# Substitutions in a minibinder against a bacterial STAS domain-containing protein

The target is a bacterial STAS domain-containing protein.

Target sequence: MDVGNARENKQETTQMPPTESRIRVKRVDSVTQVEFLDRNILDEANIQVIGQEIEQLIQSEPNPRLLISFSGVEHLSSAALGTLIQVNNHVRNRNGQLRLANIDPQIYEVFVITRLNKLFSIHGTADEALKSFTK

Starting minibinder sequence: SNMTRKELRKLLARQMAKAEGGDEEMAEIFYKLFKEAEPYLKKAVKALRKIGANDFADAYKLILEAEDEDEDEDEDEDD

Backbone model:
Amino acid sequence: MDVGNARENKQETTQMPPTESRIRVKRVDSVTQVEFLDRNILDEANIQVIGQEIEQLIQSEPNPRLLISFSGVEHLSSAALGTLIQVNNHVRNRNGQLRLANIDPQIYEVFVITRLNKLFSIHGTADEALKSFTK
Amino acid sequence: SNMTRKELRKLLARQMAKAEGGDEEMAEIFYKLFKEAEPYLKKAVKALRKIGANDFADAYKLILEAEDEDEDEDEDEDD
Repeated sequence: MDVGNARENKQETTQMPPTESRIRVKRVDSVTQVEFLDRNILDEANIQVIGQEIEQLIQSEPNPRLLISFSGVEHLSSAALGTLIQVNNHVRNRNGQLRLANIDPQIYEVFVITRLNKLFSIHGTADEALKSFTK
Repeated sequence: SNMTRKELRKLLARQMAKAEGGDEEMAEIFYKLFKEAEPYLKKAVKALRKIGANDFADAYKLILEAEDEDEDEDEDEDD
């Protein structure tokens, strides 16, 4: 029986490649909570896949109740902002509710200046957002 | 092109909605955002570039630089 040689090449480790779409979805009571796995995940390379995943969540039930947590997110591309506006519109069209939470203060300042804060229901923490959903 | 600010807001809103795969309802949302942000356009351009939202920054910059020719900007074709 042939014994293997000195070693197998160690596979290169890329913990979170920038182009991979990564979200975590969990159910908290009747709310679908979305979290992002990487601070750069909402750049232009990832947003199309993330947008499709979120849209599937919106379509999976009547009157969707969706919470998006931006914990750890430090950058938003134009595509990400546009996707958020589209998600909000689609949730509203299904008589659902969207809440945003944990937005970095620098990004929140952009929301205020551009008046996006008037479009979205924004909360400091996910727990506050969860309490804000209505029947 | 010698578009008014109102015409440019409408054009840009439609272009951004199309880029997102959206429809006219989406374009109306963008148009209202551009209109509401108008008093803050200089700050909006700077803030959007700082976080990396360059297409939005470009749209607001074009609106900021457009010549304001009409006194009846309050008229809204959607209403």

All structures and binding outcomes described here are computed predictions, and none has been measured.

## A47->F

The substitution A47->F, in helix 3 of the binder, is predicted to diminish binding greatly. Alanine only grazes target V110 and I113, and with phenylalanine the binder can no longer be placed reliably on the target. The gap beside this helix is probably too narrow for an aromatic ring. The starting design remains the current lead.

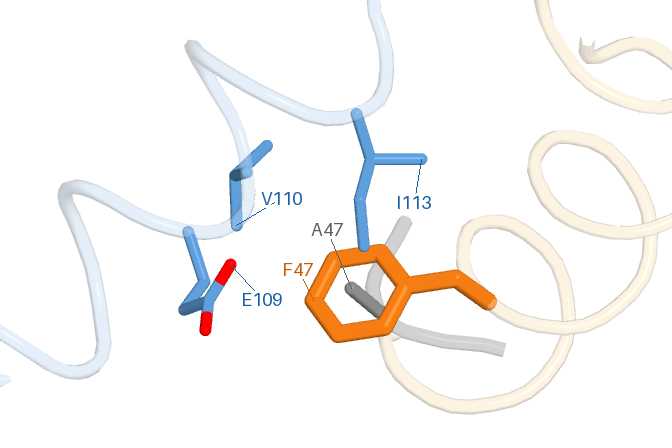
Binder A47->F is shown with the old side chain in gray, the new one in orange, and target E109, V110 and I113 in blue. Dashes in these pictures mark polar contacts in a single prediction; the text goes by what most predictions agree on, which may be fewer bonds.

## D23->G

Predicted binding is essentially unchanged by D23->G, in a binder loop. Neither aspartate nor glycine keeps a consistent contact with the target, which may explain why the charge is dispensable. The substitution is not kept.

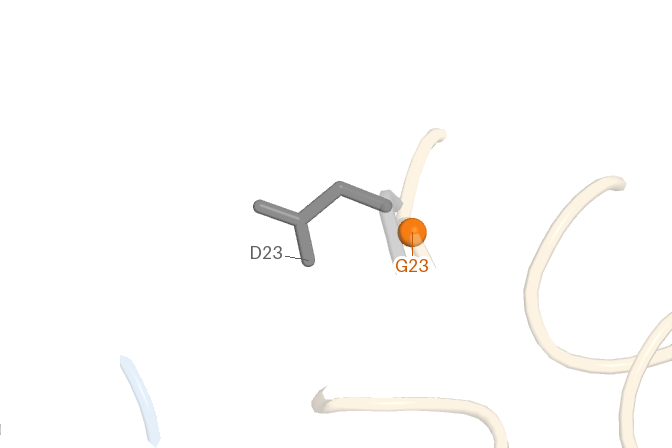
Binder D23->G is shown with no target residue near enough to be drawn.

## F30->Y and A37->G

The variant combining F30->Y and A37->G, both in binder helix 2, is predicted to bind better. Tyrosine rests against target I85 just as phenylalanine does. Binder A37 lies against target T114, whereas glycine, lacking the methyl group, only brushes target R115. Elsewhere, binder A47 settles onto target V110, while binder E20 loses its hydrogen bond to the backbone of target T83 and binder A53 loses its packing against target S78.

These changes suggest a small shift in how the binder sits, but they do not clearly explain the gain, and neither substitution can be credited alone. Both are carried forward in the current lead.

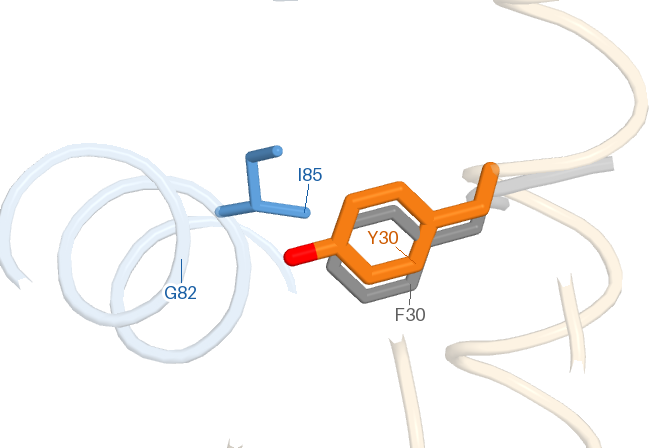
Binder F30->Y appears beside target G82 and I85.

## E25->L and A47->I

Together, E25->L in binder helix 2 and A47->I in helix 3 are predicted to diminish binding sharply. In the current lead, binder E25 hydrogen bonds to target N89 and N93, and binder A47 fits against target V110. The variant yields no dependable complex. Leucine cannot make the side-chain hydrogen bonds, and branched isoleucine may crowd the site where phenylalanine also fares badly, so either could be responsible. Both are discarded.

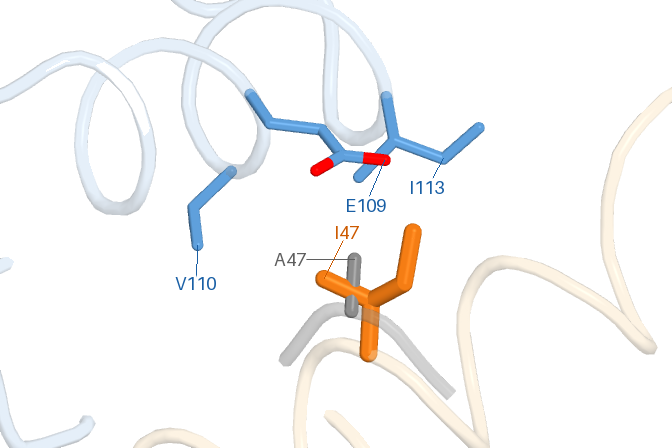
Binder A47->I is drawn with target E109, V110 and I113.

## A53->Y

With A53->Y, in the loop between helices 3 and 4, the binder is predicted to bind far worse. The alanine backbone hydrogen bonds to target S78, while the tyrosine variant has no well-defined bound position. Tyrosine could in principle make the same backbone bond, so its bulk may be keeping the loop from seating. Alanine is retained.

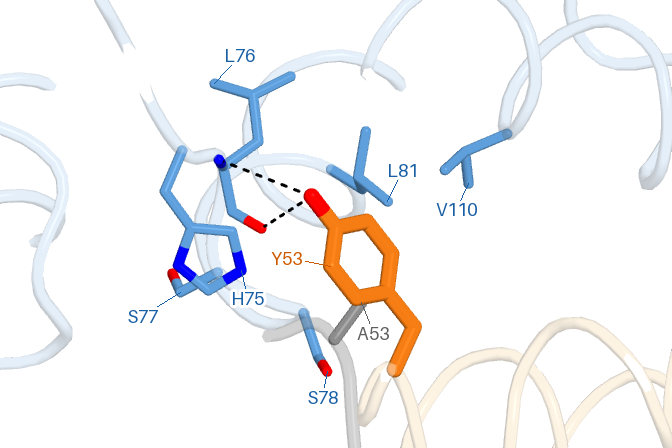
Binder A53->Y is shown among target H75, L76, S77, S78, L81 and V110.

## I29->Y

I29->Y, in binder helix 2, is predicted to diminish binding severely. Isoleucine nestles against target N89 and L119, and the variant's placement is too uncertain for its contacts to be read. A compact aliphatic group probably suits the target leucine better than a long, rigid ring with a polar tip. The current lead is unchanged.

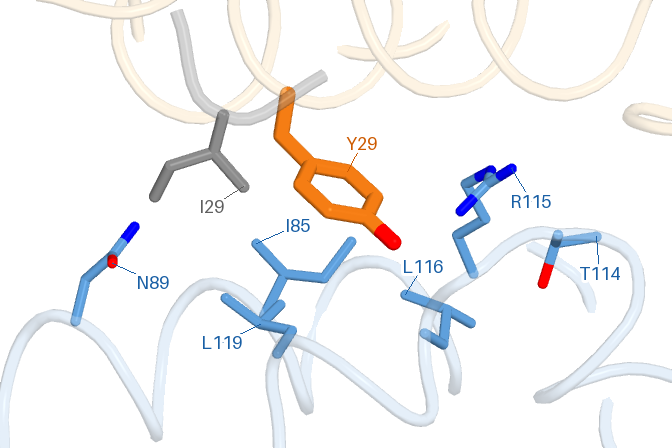
Binder I29->Y is seen with target residues including I85, N89, L116 and L119.

## G22->H and F56->H

Pairing G22->H in a binder loop with F56->H in helix 4 leaves predicted binding about the same. Glycine skims target Q86, and the histidine replacing it has no lasting contact. Binder H56 preserves the backbone hydrogen bond to target S78 and the packing against target S78 and L81, but trades contact with target I85 for a further hydrogen bond to that serine.

Binder L33 also gains contact with target R115, while packing is lost between binder E25 and target N89 and between binder A47 and target V110. The gains and losses may roughly cancel. Neither substitution is adopted.

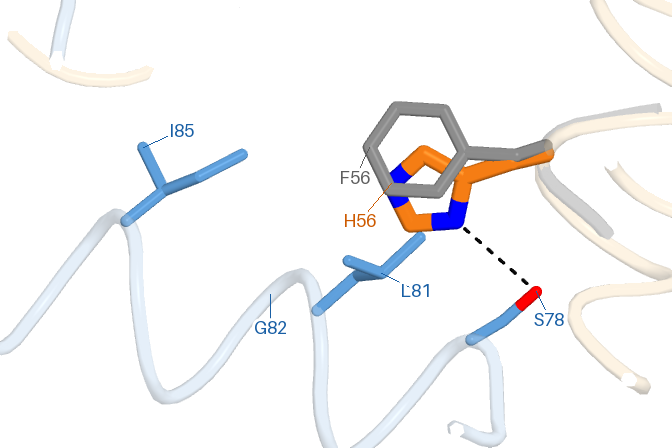
Binder F56->H appears with target S78, L81, G82 and I85.

## G52->S

The variant carrying G52->S, in the binder loop after helix 3, is predicted to bind much worse. Glycine lightly touches target L76, S77 and S78, and serine keeps only the faint contacts with S77 and S78. Binder E25 also loses its hydrogen bond to target N89, and binder I51 leaves target Q106.

These modest changes do not fully explain so large a penalty. The loop may need a backbone conformation that glycine adopts more easily than other residues. Glycine stays.

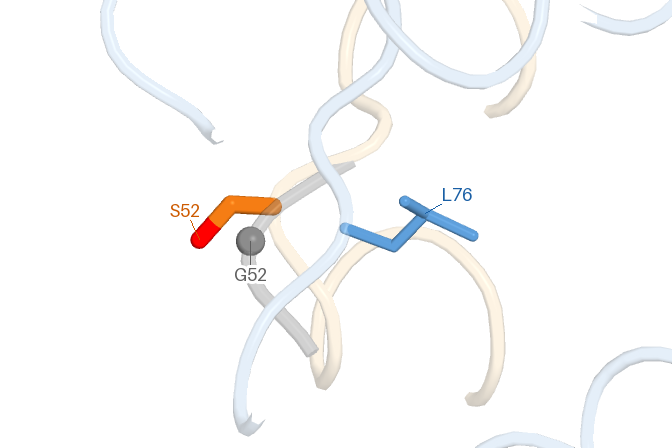
Binder G52->S is shown next to target L76.

## E20->K

Reversing a charge in binder helix 1 through E20->K is predicted to diminish binding greatly. Lysine still lies over target G82, but the backbone hydrogen bond to target Q86 disappears. Binder A53 and D55 gain contacts with target S78. However, binder K43 parts from target I113, and binder I51 loses both its packing against target Q106 and its backbone-to-backbone hydrogen bond with target L76.

Such scattered changes suggest that lysine shifts the binder as a whole, although they do not establish charge as the cause. The substitution is dropped.

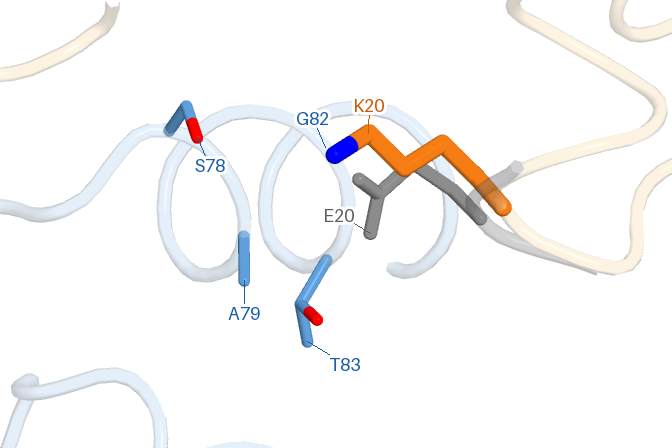
Binder E20->K is drawn beside target S78, A79, G82 and T83.

## G21->D and E36->Q

A variant with G21->D in a binder loop and E36->Q in helix 2 is predicted to bind far worse. In the current lead, the glycine just reaches target Q86 and the glutamate lies against target R115, but no credible arrangement emerges for the variant. Aspartate may strain the turn after helix 1, or neutral glutamine may forfeit attraction to the arginine. The effects cannot be separated, and neither change is kept.

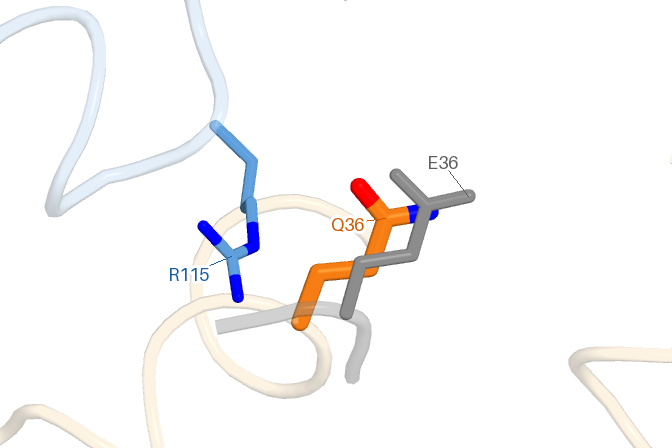
Binder E36->Q is shown with target R115.

## E25->S and I51->L

Introducing E25->S into binder helix 2 and I51->L into helix 3 is predicted to diminish binding steeply. The shorter serine keeps a hydrogen bond to target N89, but no longer packs against it or bonds to target N93. Leucine retains contact with target I107 and V110 and loses target Q106. It also touches target L76, but without the backbone-to-backbone hydrogen bond made by isoleucine. Meanwhile, binder A53 gains packing against target S78 and binder K43 loses target I113.

The missing hydrogen bonds plausibly outweigh the new packing, though the share of each substitution is unknown. The current lead stands.

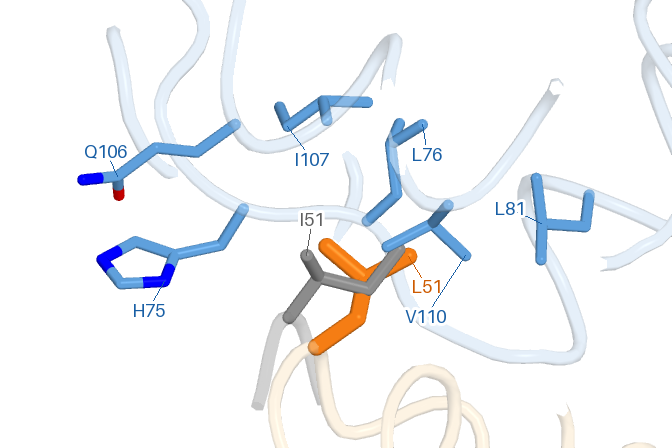
Binder I51->L appears among target H75, L76, L81, Q106, I107 and V110.

## E20->L and A44->Y

When E20->L in helix 1 accompanies A44->Y in helix 3, the binder is predicted to bind much worse. Binder E20 covers target G82 and forms a backbone hydrogen bond to target Q86, while binder A44 makes only glancing contact with target I113 and T114. The variant cannot be positioned with confidence. Tyrosine may overfill the space around the alanine, but a cost from leucine is also possible. Both are set aside.

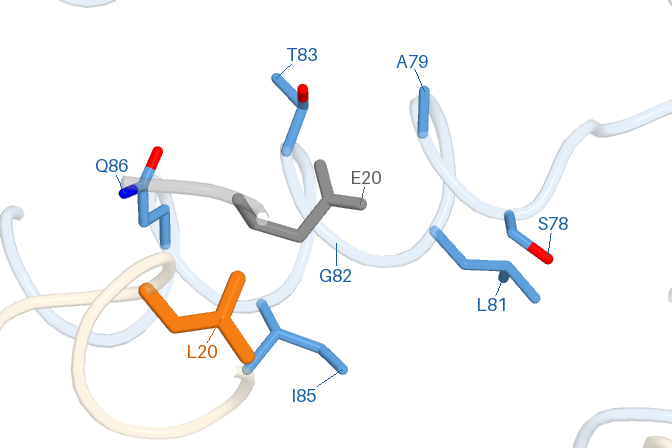
Binder E20->L is shown near target S78, A79, G82 and Q86, with the variant superimposed on the earlier design's pose.

## L48->F

L48->F, in binder helix 3, is predicted to boost binding. Leucine contacts target V110 and T114, whereas phenylalanine keeps T114, gives up V110 and reaches target L81 and L116. The larger ring appears to fill a hydrophobic hollow that leucine cannot span.

Binder A47 also gains contact with target I113 as binder K43 loses it. Binder I51 leaves target Q106, and binder F56 loses its backbone hydrogen bond to target S78 in this model, but the new nonpolar packing seems to more than compensate. This variant becomes the current lead.

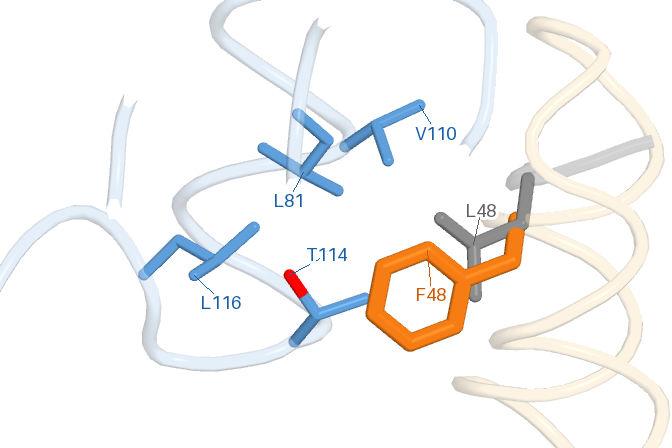
Binder L48->F is drawn with target L81, V110, T114 and L116.

## E20->F, E36->D and K43->E

The combination of E20->F, E36->D and K43->E, in binder helices 1, 2 and 3 respectively, is predicted to bind better. In the current lead, binder E20 contacts only target G82. Phenylalanine spreads across target S78, A79 and G82, and both it and binder G21 make backbone hydrogen bonds to target Q86. The other sites stay peripheral: binder D36 skirts target R115 and loses the glutamate's faint contact with target K118, while binder E43 grazes target I113 as lysine does.

The small target residues probably leave a shallow surface on which a ring can lie. That makes binder F20 a plausible contributor, although no variant isolates it. All three substitutions pass into the current lead.

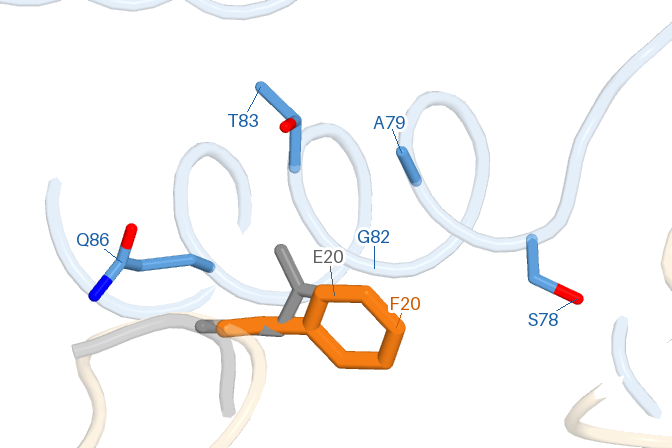
Binder E20->F is seen with target S78, A79, G82, T83 and Q86.

## F20->L, E25->L and G52->D

F20->L in binder helix 1, E25->L in helix 2 and G52->D in the loop after helix 3 are jointly predicted to diminish binding. Binder L20 reaches only target S78, losing target A79 and G82 and the backbone bond to target Q86. Binder L25 sits loosely near target N89 and N93, without the glutamate's hydrogen bond, and binder M26 also loses contact with N89. Binder D52 makes only marginal contact with target H75 through S78.

Reduced coverage and lost hydrogen bonds could account for the decline, but no single substitution can be blamed. None is kept.

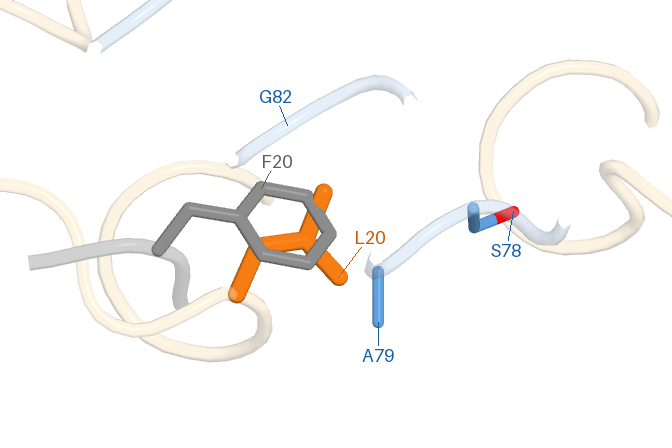
Binder F20->L appears beside target S78, A79 and G82.

## I51->E

The I51->E variant, altered in binder helix 3, is predicted to bind far worse. Isoleucine sits against target I107 and V110 while its backbone hydrogen bonds to that of target L76. With glutamate, no trustworthy bound structure is obtained. Burying a carboxylate against these nonpolar residues is probably costly, and isoleucine is retained.

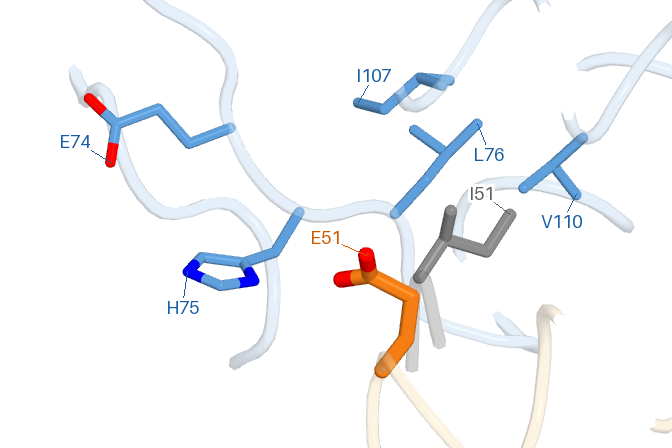
Binder I51->E is shown with target E74, H75, L76, I107 and V110, with the variant overlaid on the earlier design's pose.

## The resulting design

The best design overall carries E20->F, F30->Y, E36->D, A37->G, K43->E and L48->F. It is predicted to bind far better than the starting design, and its interface is modelled with confidence.

Final sequence: SNMTRKELRKLLARQMAKAFGGDEEMAEIYYKLFKDGEPYLKEAVKAFRKIGANDFADAYKLILEAEDEDEDEDEDEDD

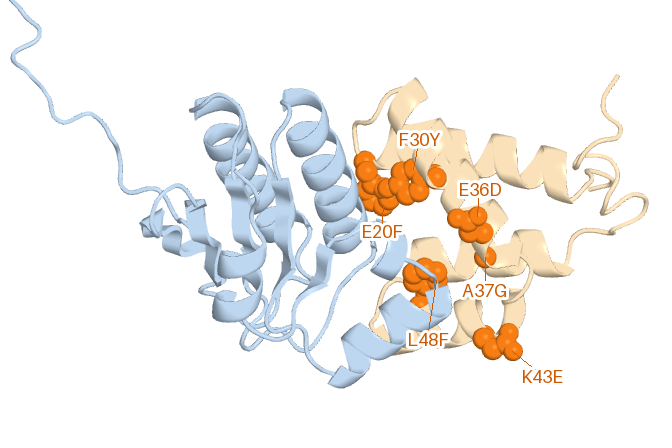
The whole final complex is shown with the target in pale blue, the binder in pale orange, and side chains that differ from the start as orange spheres.

## What the predictions favor against this target

The predictions favor hydrophobic side chains matched to the space available. The clearest case is phenylalanine at binder position 48, which reaches target L81, T114 and L116. Phenylalanine at binder position 20, over target S78, A79 and G82, is also favored, though only tested alongside other changes. Isoleucine suits binder position 51, against target I107 and V110, and position 29, against target N89 and L119. Binder M26, Y30 and F56 cover target I85, while binder L33 and Y40 meet target L116 and R115 respectively.

Hydrogen bonds border this packing. Glutamate at binder position 25 reaches target N93, and the binder backbone engages target Q86 through F20 and G21, target L76 through I51, and target S78 through A53 to F56. Close to these contacts, the predictions favor keeping binder A47, G52 and A53 small.

The single substitutions argue against large rings at binder positions 29, 47 and 53, lysine at 20, glutamate at 51, and even a side chain as small as serine at 52. Added bulk appears to help only where the target has room to receive it.